The target is a MOSC domain-containing protein from Dermacoccaceae, possibly a single domain of it, with this sequence: MTMRVVHLAIYPEKGAPGVDLSTVAVEQEGLAGDRRKKAAIHLVTMPDMDQDDPPRANIVVDTAGTDLESLVGQQLQLGTVTLGVTQRPSNCPGIYADVIRPGQVSVGDDIDVTAPDQTD

The starting design is a 64-residue minibinder: PPPTEEEAEELYRELRAYLFALRQYARRRRRGELGRRASRRQLRVIRRLRRLFRRRLRRFRRRR

Modelled complex:
């Protein structure tokens, strides 16, 4: 069973509540309309969001049991987008990713884990 | 014919997404984080997910 996008959000303004989206363009620097941040994209799980002060995350994933932290160093394909998972945040759950291939992602898209580009 | 495992899994995935959206809405309301515009936007997403789930549930129950 593959992972799936269940929620998309952007945070255009500091300290303001996020904006929930059903679909969004993913640009080289992150989700369209999101504030620029150190990491282009922050992904978390549904349990990560089920707390009193949840992370301000961009993509919430139904992992179907996969541990998101195991994906560091891997690539993710979702919609027409390819992300490269770079690191675990030091102060919050989930994973950070950079954009390898821009495109469009929607709630309900499957997420496929792909091997990193290993060709010389 | 009986539902396939795949059909049941798809129904469950839509239910999970809908219930998640409800939990996020309830949390944000409890914390006072929703103004009128934010509430309306989030409720619109929730209603769409509810509609999609109900439509799939209807097909699943009919199995004709």

The site on the target combines strand residues such as R4, V6, H7, V60 and D62, the helical methionines M46 and M49, and loops bearing the aspartates D20, D50 and D52. The binder meets it mainly through its first helix, with some contacts from the second. Each step makes one change to the parent, the best design up to that point. All structures and effects on binding are computed estimates, and none has been tested by experiment.

## Step 1: F20L

The first change is F to L at position 20, in the binder's first helix, where the ring rests against the target's H7, M46, M49 and V60. The variant underperforms in silico and is set aside. It cannot be placed on the target with confidence, so its contacts are unknown. Leucine is still hydrophobic, but probably covers less of this patch than a broad aromatic ring.

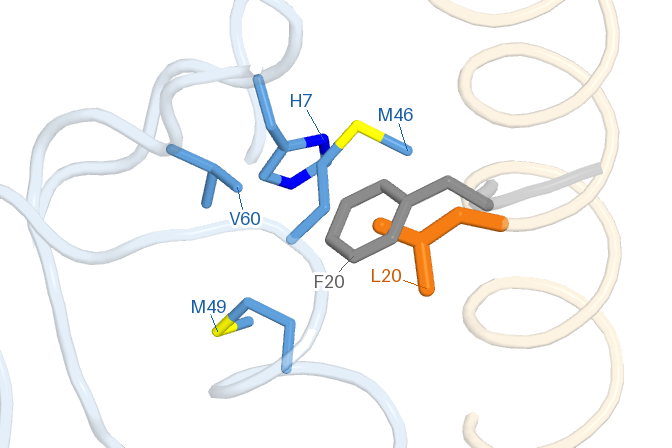
F to L at binder position 20 beside target H7, M46, M49 and V60, with the old side chain gray, the new one orange and target residues blue. These views use one predicted model apiece and draw its polar contacts as dashes; the description keeps to bonds found in a majority of the models.

## Step 2: Q24S

One turn along the helix, Q to S at position 24 replaces an amide that hydrogen-bonds to the target's D50. The modelled interaction gets weaker, so glutamine stays. Serine only grazes target H7, apparently too short to reach D50. Binder R23 also loses its salt bridge to D50 and binder R27 leaves target P54, although binder R48 gains contact with target V107.

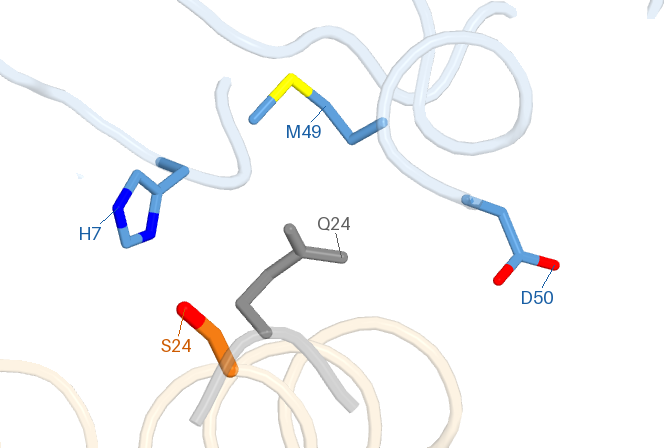
Q to S at binder position 24, with target H7, M49 and D50.

## Step 3: F20V

F to V at position 20 puts a small, branched side chain where the ring meets target H7, M46, M49 and V60. This is a much poorer predicted binder, and the parent stands. No reliable binding arrangement emerges. Valine is shorter than leucine and less comfortable in a helix, and either could explain the larger penalty.

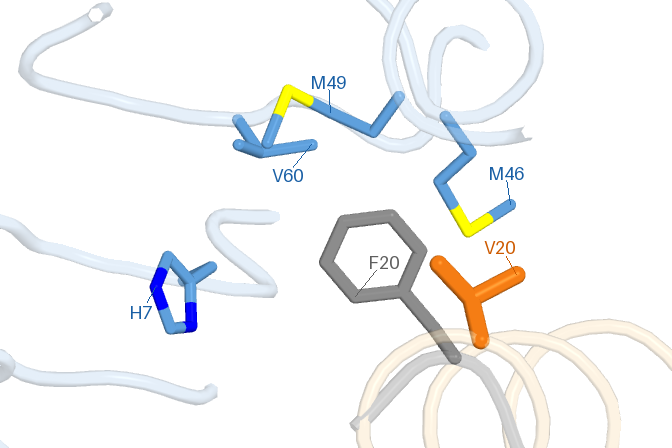
F to V at binder position 20, with target H7, M46, M49 and V60.

## Step 4: R27A

In the parent, R27 of the first helix lies against the target's P54. With R to A at position 27, predicted binding is about the same, and the change is not adopted. Alanine makes no lasting contact. Binder R31 loses a hydrogen bond to the backbone of target D52, while binder E14 gains a salt bridge to target R4. The P54 contact seems dispensable.

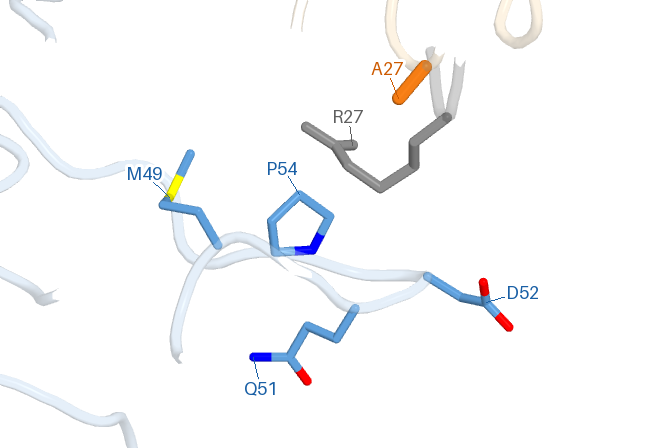
R to A at binder position 27, with target M49, Q51, D52 and P54.

## Step 5: R27E

R to E at position 27 reverses the charge of the side chain next to target P54. The change is predicted to weaken binding greatly and is dropped. The model gives no dependable placement. Since alanine is tolerated, losing arginine is unlikely to be the cause. More plausibly, glutamate is repelled by the target loop carrying D50, D52 and D53.

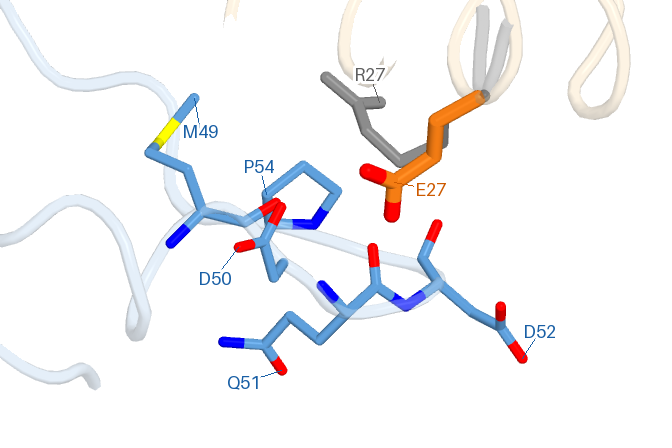
R to E at binder position 27, with the variant laid onto the parent's pose beside target M49, D50, Q51, D52 and P54.

## Step 6: R28P

Binder R28 forms a salt bridge with target D20 and a hydrogen bond to the backbone of target G18. Changing R to P at position 28 gives a poorer predicted binder, so arginine remains. How the variant sits on the target is uncertain. Proline can supply neither interaction and tends to distort helices, and this step cannot separate those effects.

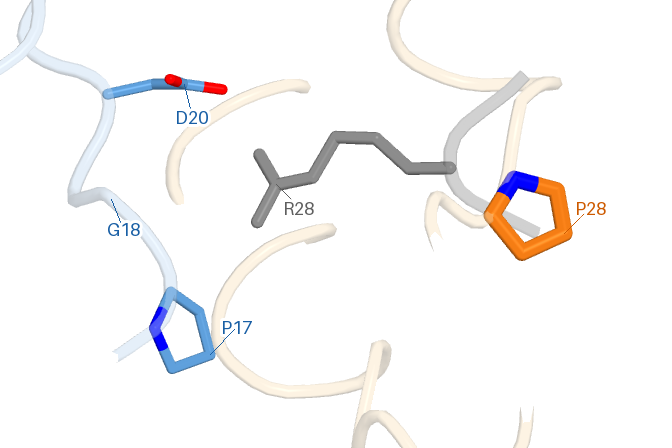
R to P at binder position 28, with target P17, G18 and D20.

## Step 7: L49N

In the binder's second helix, L to N at position 49 swaps a leucine with no persistent target contact for a polar amide. The variant outperforms the parent in silico by a wide margin and becomes the new parent. Asparagine merely brushes target V6 and V107, which hardly explains the gain. Elsewhere, binder E14 pairs with target R4, binder F20 reaches target D50, and binder Q24 settles against target H7. The benefit may come indirectly, from how the helices sit.

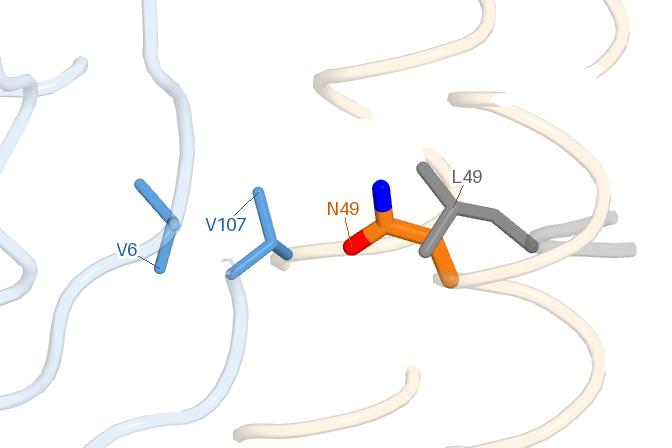
L to N at binder position 49, with target V6 and V107.

## Step 8: Q42Y

Q to Y at position 42, also in the second helix, replaces a glutamine that touches and hydrogen-bonds to target D20. The variant underperforms in silico and is not kept. Tyrosine lies against target H7 and D20 without the hydrogen bond. Binder Q24 shifts from H7 to the backbone of target M49, and binder F20 trades target D50 for V6. The lost bond and the displaced neighbors may both contribute.

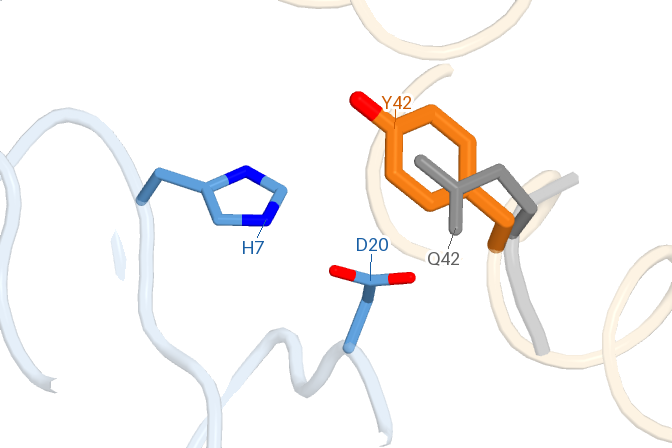
Q to Y at binder position 42, with target H7 and D20.

## Step 9: R13W

In this parent, R13 of the first helix touches target M1, hydrogen-bonds to the backbone of T2 and forms a salt bridge with D62, while lying near the like-charged R4. With R to W at position 13, the modelled interaction gets much weaker, and arginine is retained. Tryptophan contacts target R4, V6 and G108 and hydrogen-bonds to D62, but the salt bridge and the T2 bond are gone. Its bulk probably disturbs the helix's fit too, since binder E14, A17 and F20 lose target R4, V6 and D50, respectively.

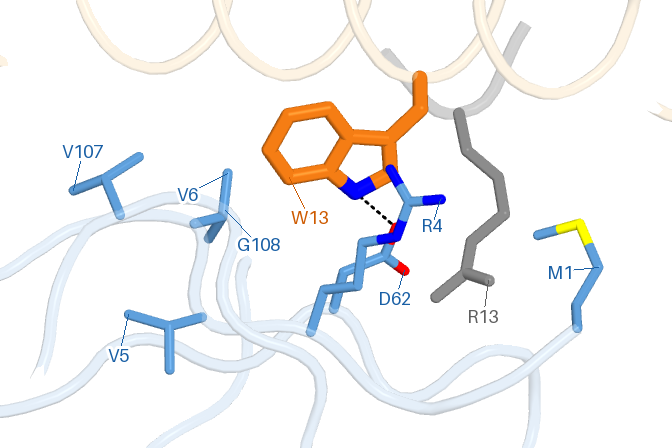
R to W at binder position 13, with target M1, R4, V5, V6, D62, V107 and G108.

## Step 10: E10Q

E to Q at position 10 keeps the shape but removes the charge of a first-helix residue that forms a salt bridge with target R4. This is predicted to weaken binding, and the parent is unchanged. Glutamine holds no steady contact with the target, which suggests that the negative charge is what makes this position useful.

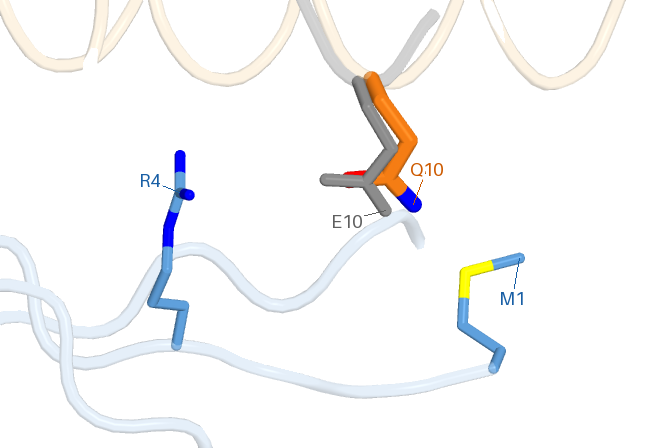
E to Q at binder position 10, with target M1 and R4.

## Step 11: E9Y

The neighboring glutamate rests against target M1, and E to Y at position 9 replaces it with an aromatic residue. The result is a better predicted binder, carried forward together with N49. Tyrosine also lies against M1, while binder R13 gives up its own contact with that residue. A ring is probably a better partner than a carboxylate for the nonpolar methionine.

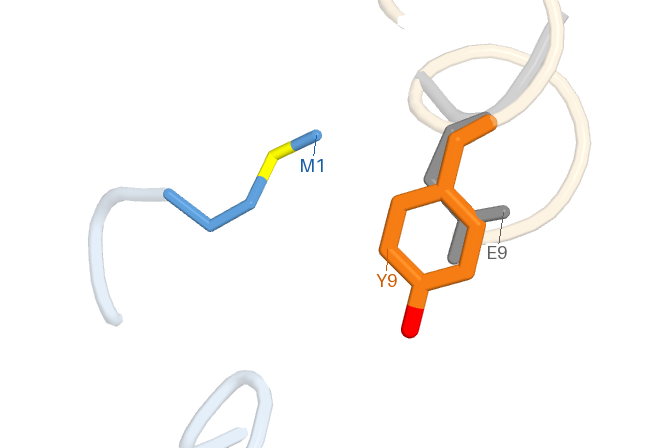
E to Y at binder position 9, with target M1.

## Step 12: Q24G

Binder Q24 now leans on target H7, and Q to G at position 24 removes the side chain altogether. The modelled interaction gets weaker, so the change is discarded. Glycine makes no stable contact, binder F20 and R23 lose target D50, and binder R27 loses target D52. As with serine, a small residue seems unable to keep this stretch seated, and glycine may also loosen the helix.

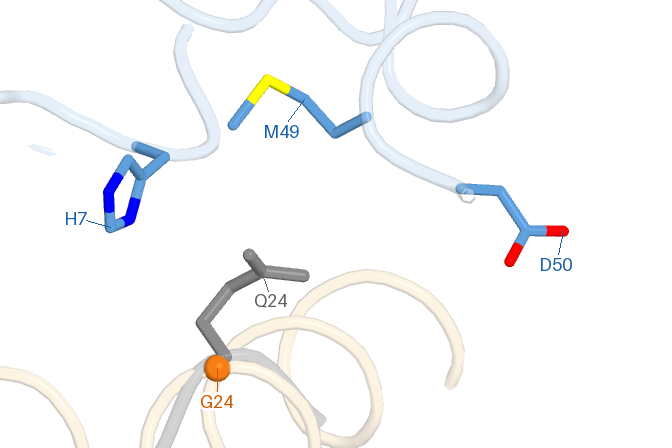
Q to G at binder position 24, with target H7, M49 and D50.

## Step 13: R41A

R to A at position 41 shortens a second-helix side chain that touches target V19. The change is predicted to strengthen binding and joins Y9 and N49 in the parent. Alanine only skims target V19, D20 and L21, and binder E14 and R27 lose their contacts with target R4 and D52. These contacts do not explain the gain, though a small, helix-favoring residue may fit more easily beside the loop.

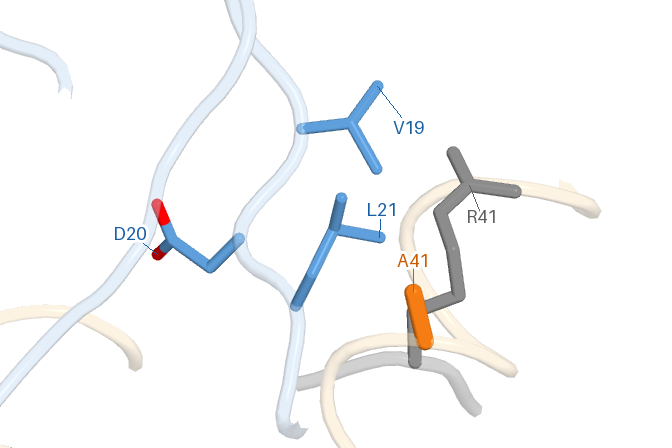
R to A at binder position 41, with target V19, D20 and L21.

## Step 14: F20V

V is tried again in the updated parent, where the ring touches target H7, M46, M49, D50 and V60. F to V at position 20 underperforms heavily in silico, and phenylalanine stays. Once more, the model cannot settle on a placement. The changes adopted elsewhere do not appear to make up for the missing ring.

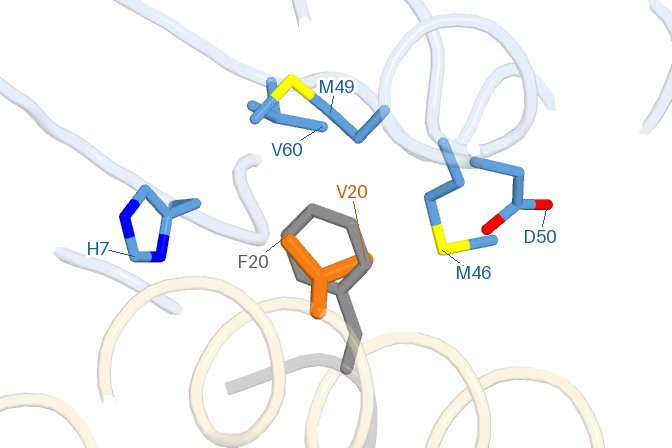
F to V at binder position 20, with target H7, M46, M49, D50 and V60.

## Step 15: R13Q

R to Q at position 13 neutralizes the residue that bonds to the target's T2 backbone and pairs with D62, close to R4. The variant is a poorer predicted binder and is left behind. Glutamine keeps the T2 bond, hydrogen-bonds to R4 and touches D62, while binder Y9 reaches target A64 and binder E14 pairs with R4. Like tryptophan, however, it cannot form the D62 salt bridge, which likely matters more than relieving repulsion from R4.

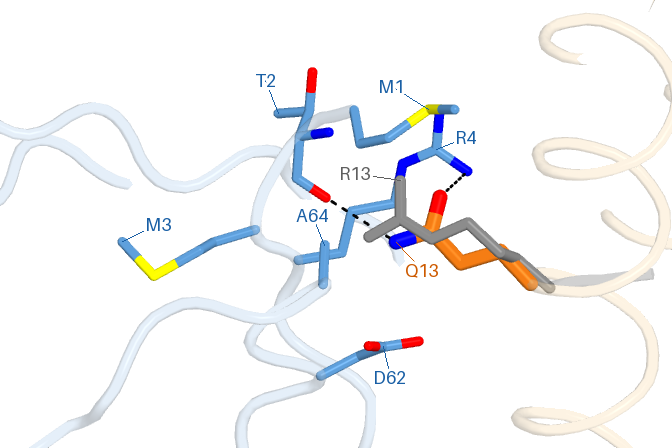
R to Q at binder position 13, with target M1, T2, M3, R4, D62 and A64.

## Step 16: F20I

F to I at position 20 offers another aliphatic side chain to target H7, M46, M49, D50 and V60. The modelled interaction gets far weaker, and the change is rejected. Isoleucine keeps only H7 and M46, and new contacts from binder E6 to target M1 and from binder R13 to target D62 and A64 do not compensate. Like valine, it branches close to the backbone and probably cannot span the patch.

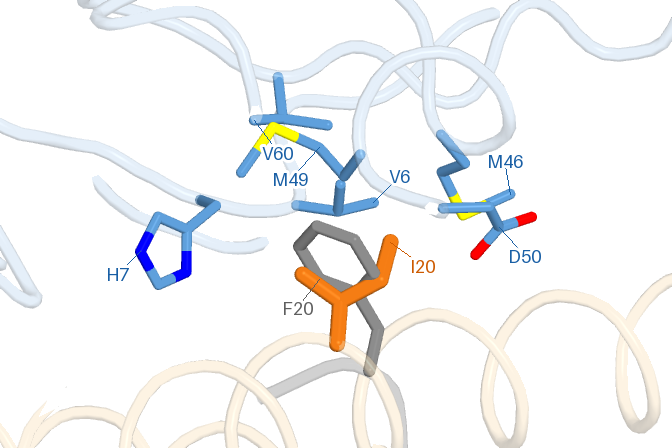
F to I at binder position 20, with target V6, H7, M46, M49, D50 and V60.

## The resulting design

The best design overall is the parent from step 13, carrying E to Y at position 9, R to A at position 41 and L to N at position 49. It is a far better predicted binder than the start, and its interface is modelled with confidence.

Its sequence is: PPPTEEEAYELYRELRAYLFALRQYARRRRRGELGRRASRAQLRVIRRNRRLFRRRLRRFRRRR

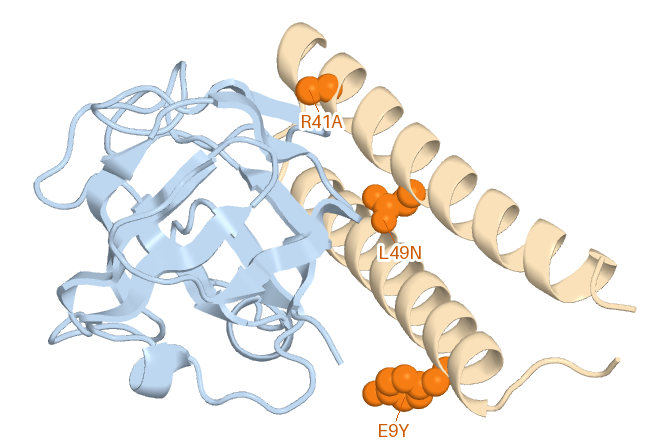
The whole final complex, with the target pale blue, the binder pale orange and the side chains that differ from the start as orange spheres.

## What this target wants

The predictions favor a first helix anchored by an aromatic F20 against the target's H7, M46, M49 and V60. Around that anchor they favor complementary charges, with binder E10 facing target R4, binder R13 facing target D62 and, less clearly, binder R28 facing target D20. Binder R16, R23, R30 and R31 also form salt bridges with target aspartates, but their importance is untested.

Tyrosine is preferred to glutamate at binder position 9, beside target M1, and the long, polar glutamine to serine or glycine at position 24. On the second helix, the models favor Q42 hydrogen-bonding to target D20, a small alanine at position 41 and asparagine at position 49, although the last two barely contact the target. Binder V45, R48 and L52 add contacts around target L21, S22 and V107 that no step probes directly.

The predictions argue against aliphatic replacements at binder position 20, neutral residues at 10 and 13, proline at 28 and a bulky ring at 42. Position 27 tolerates alanine, but a negative charge there, next to the target's acidic loop, is best avoided.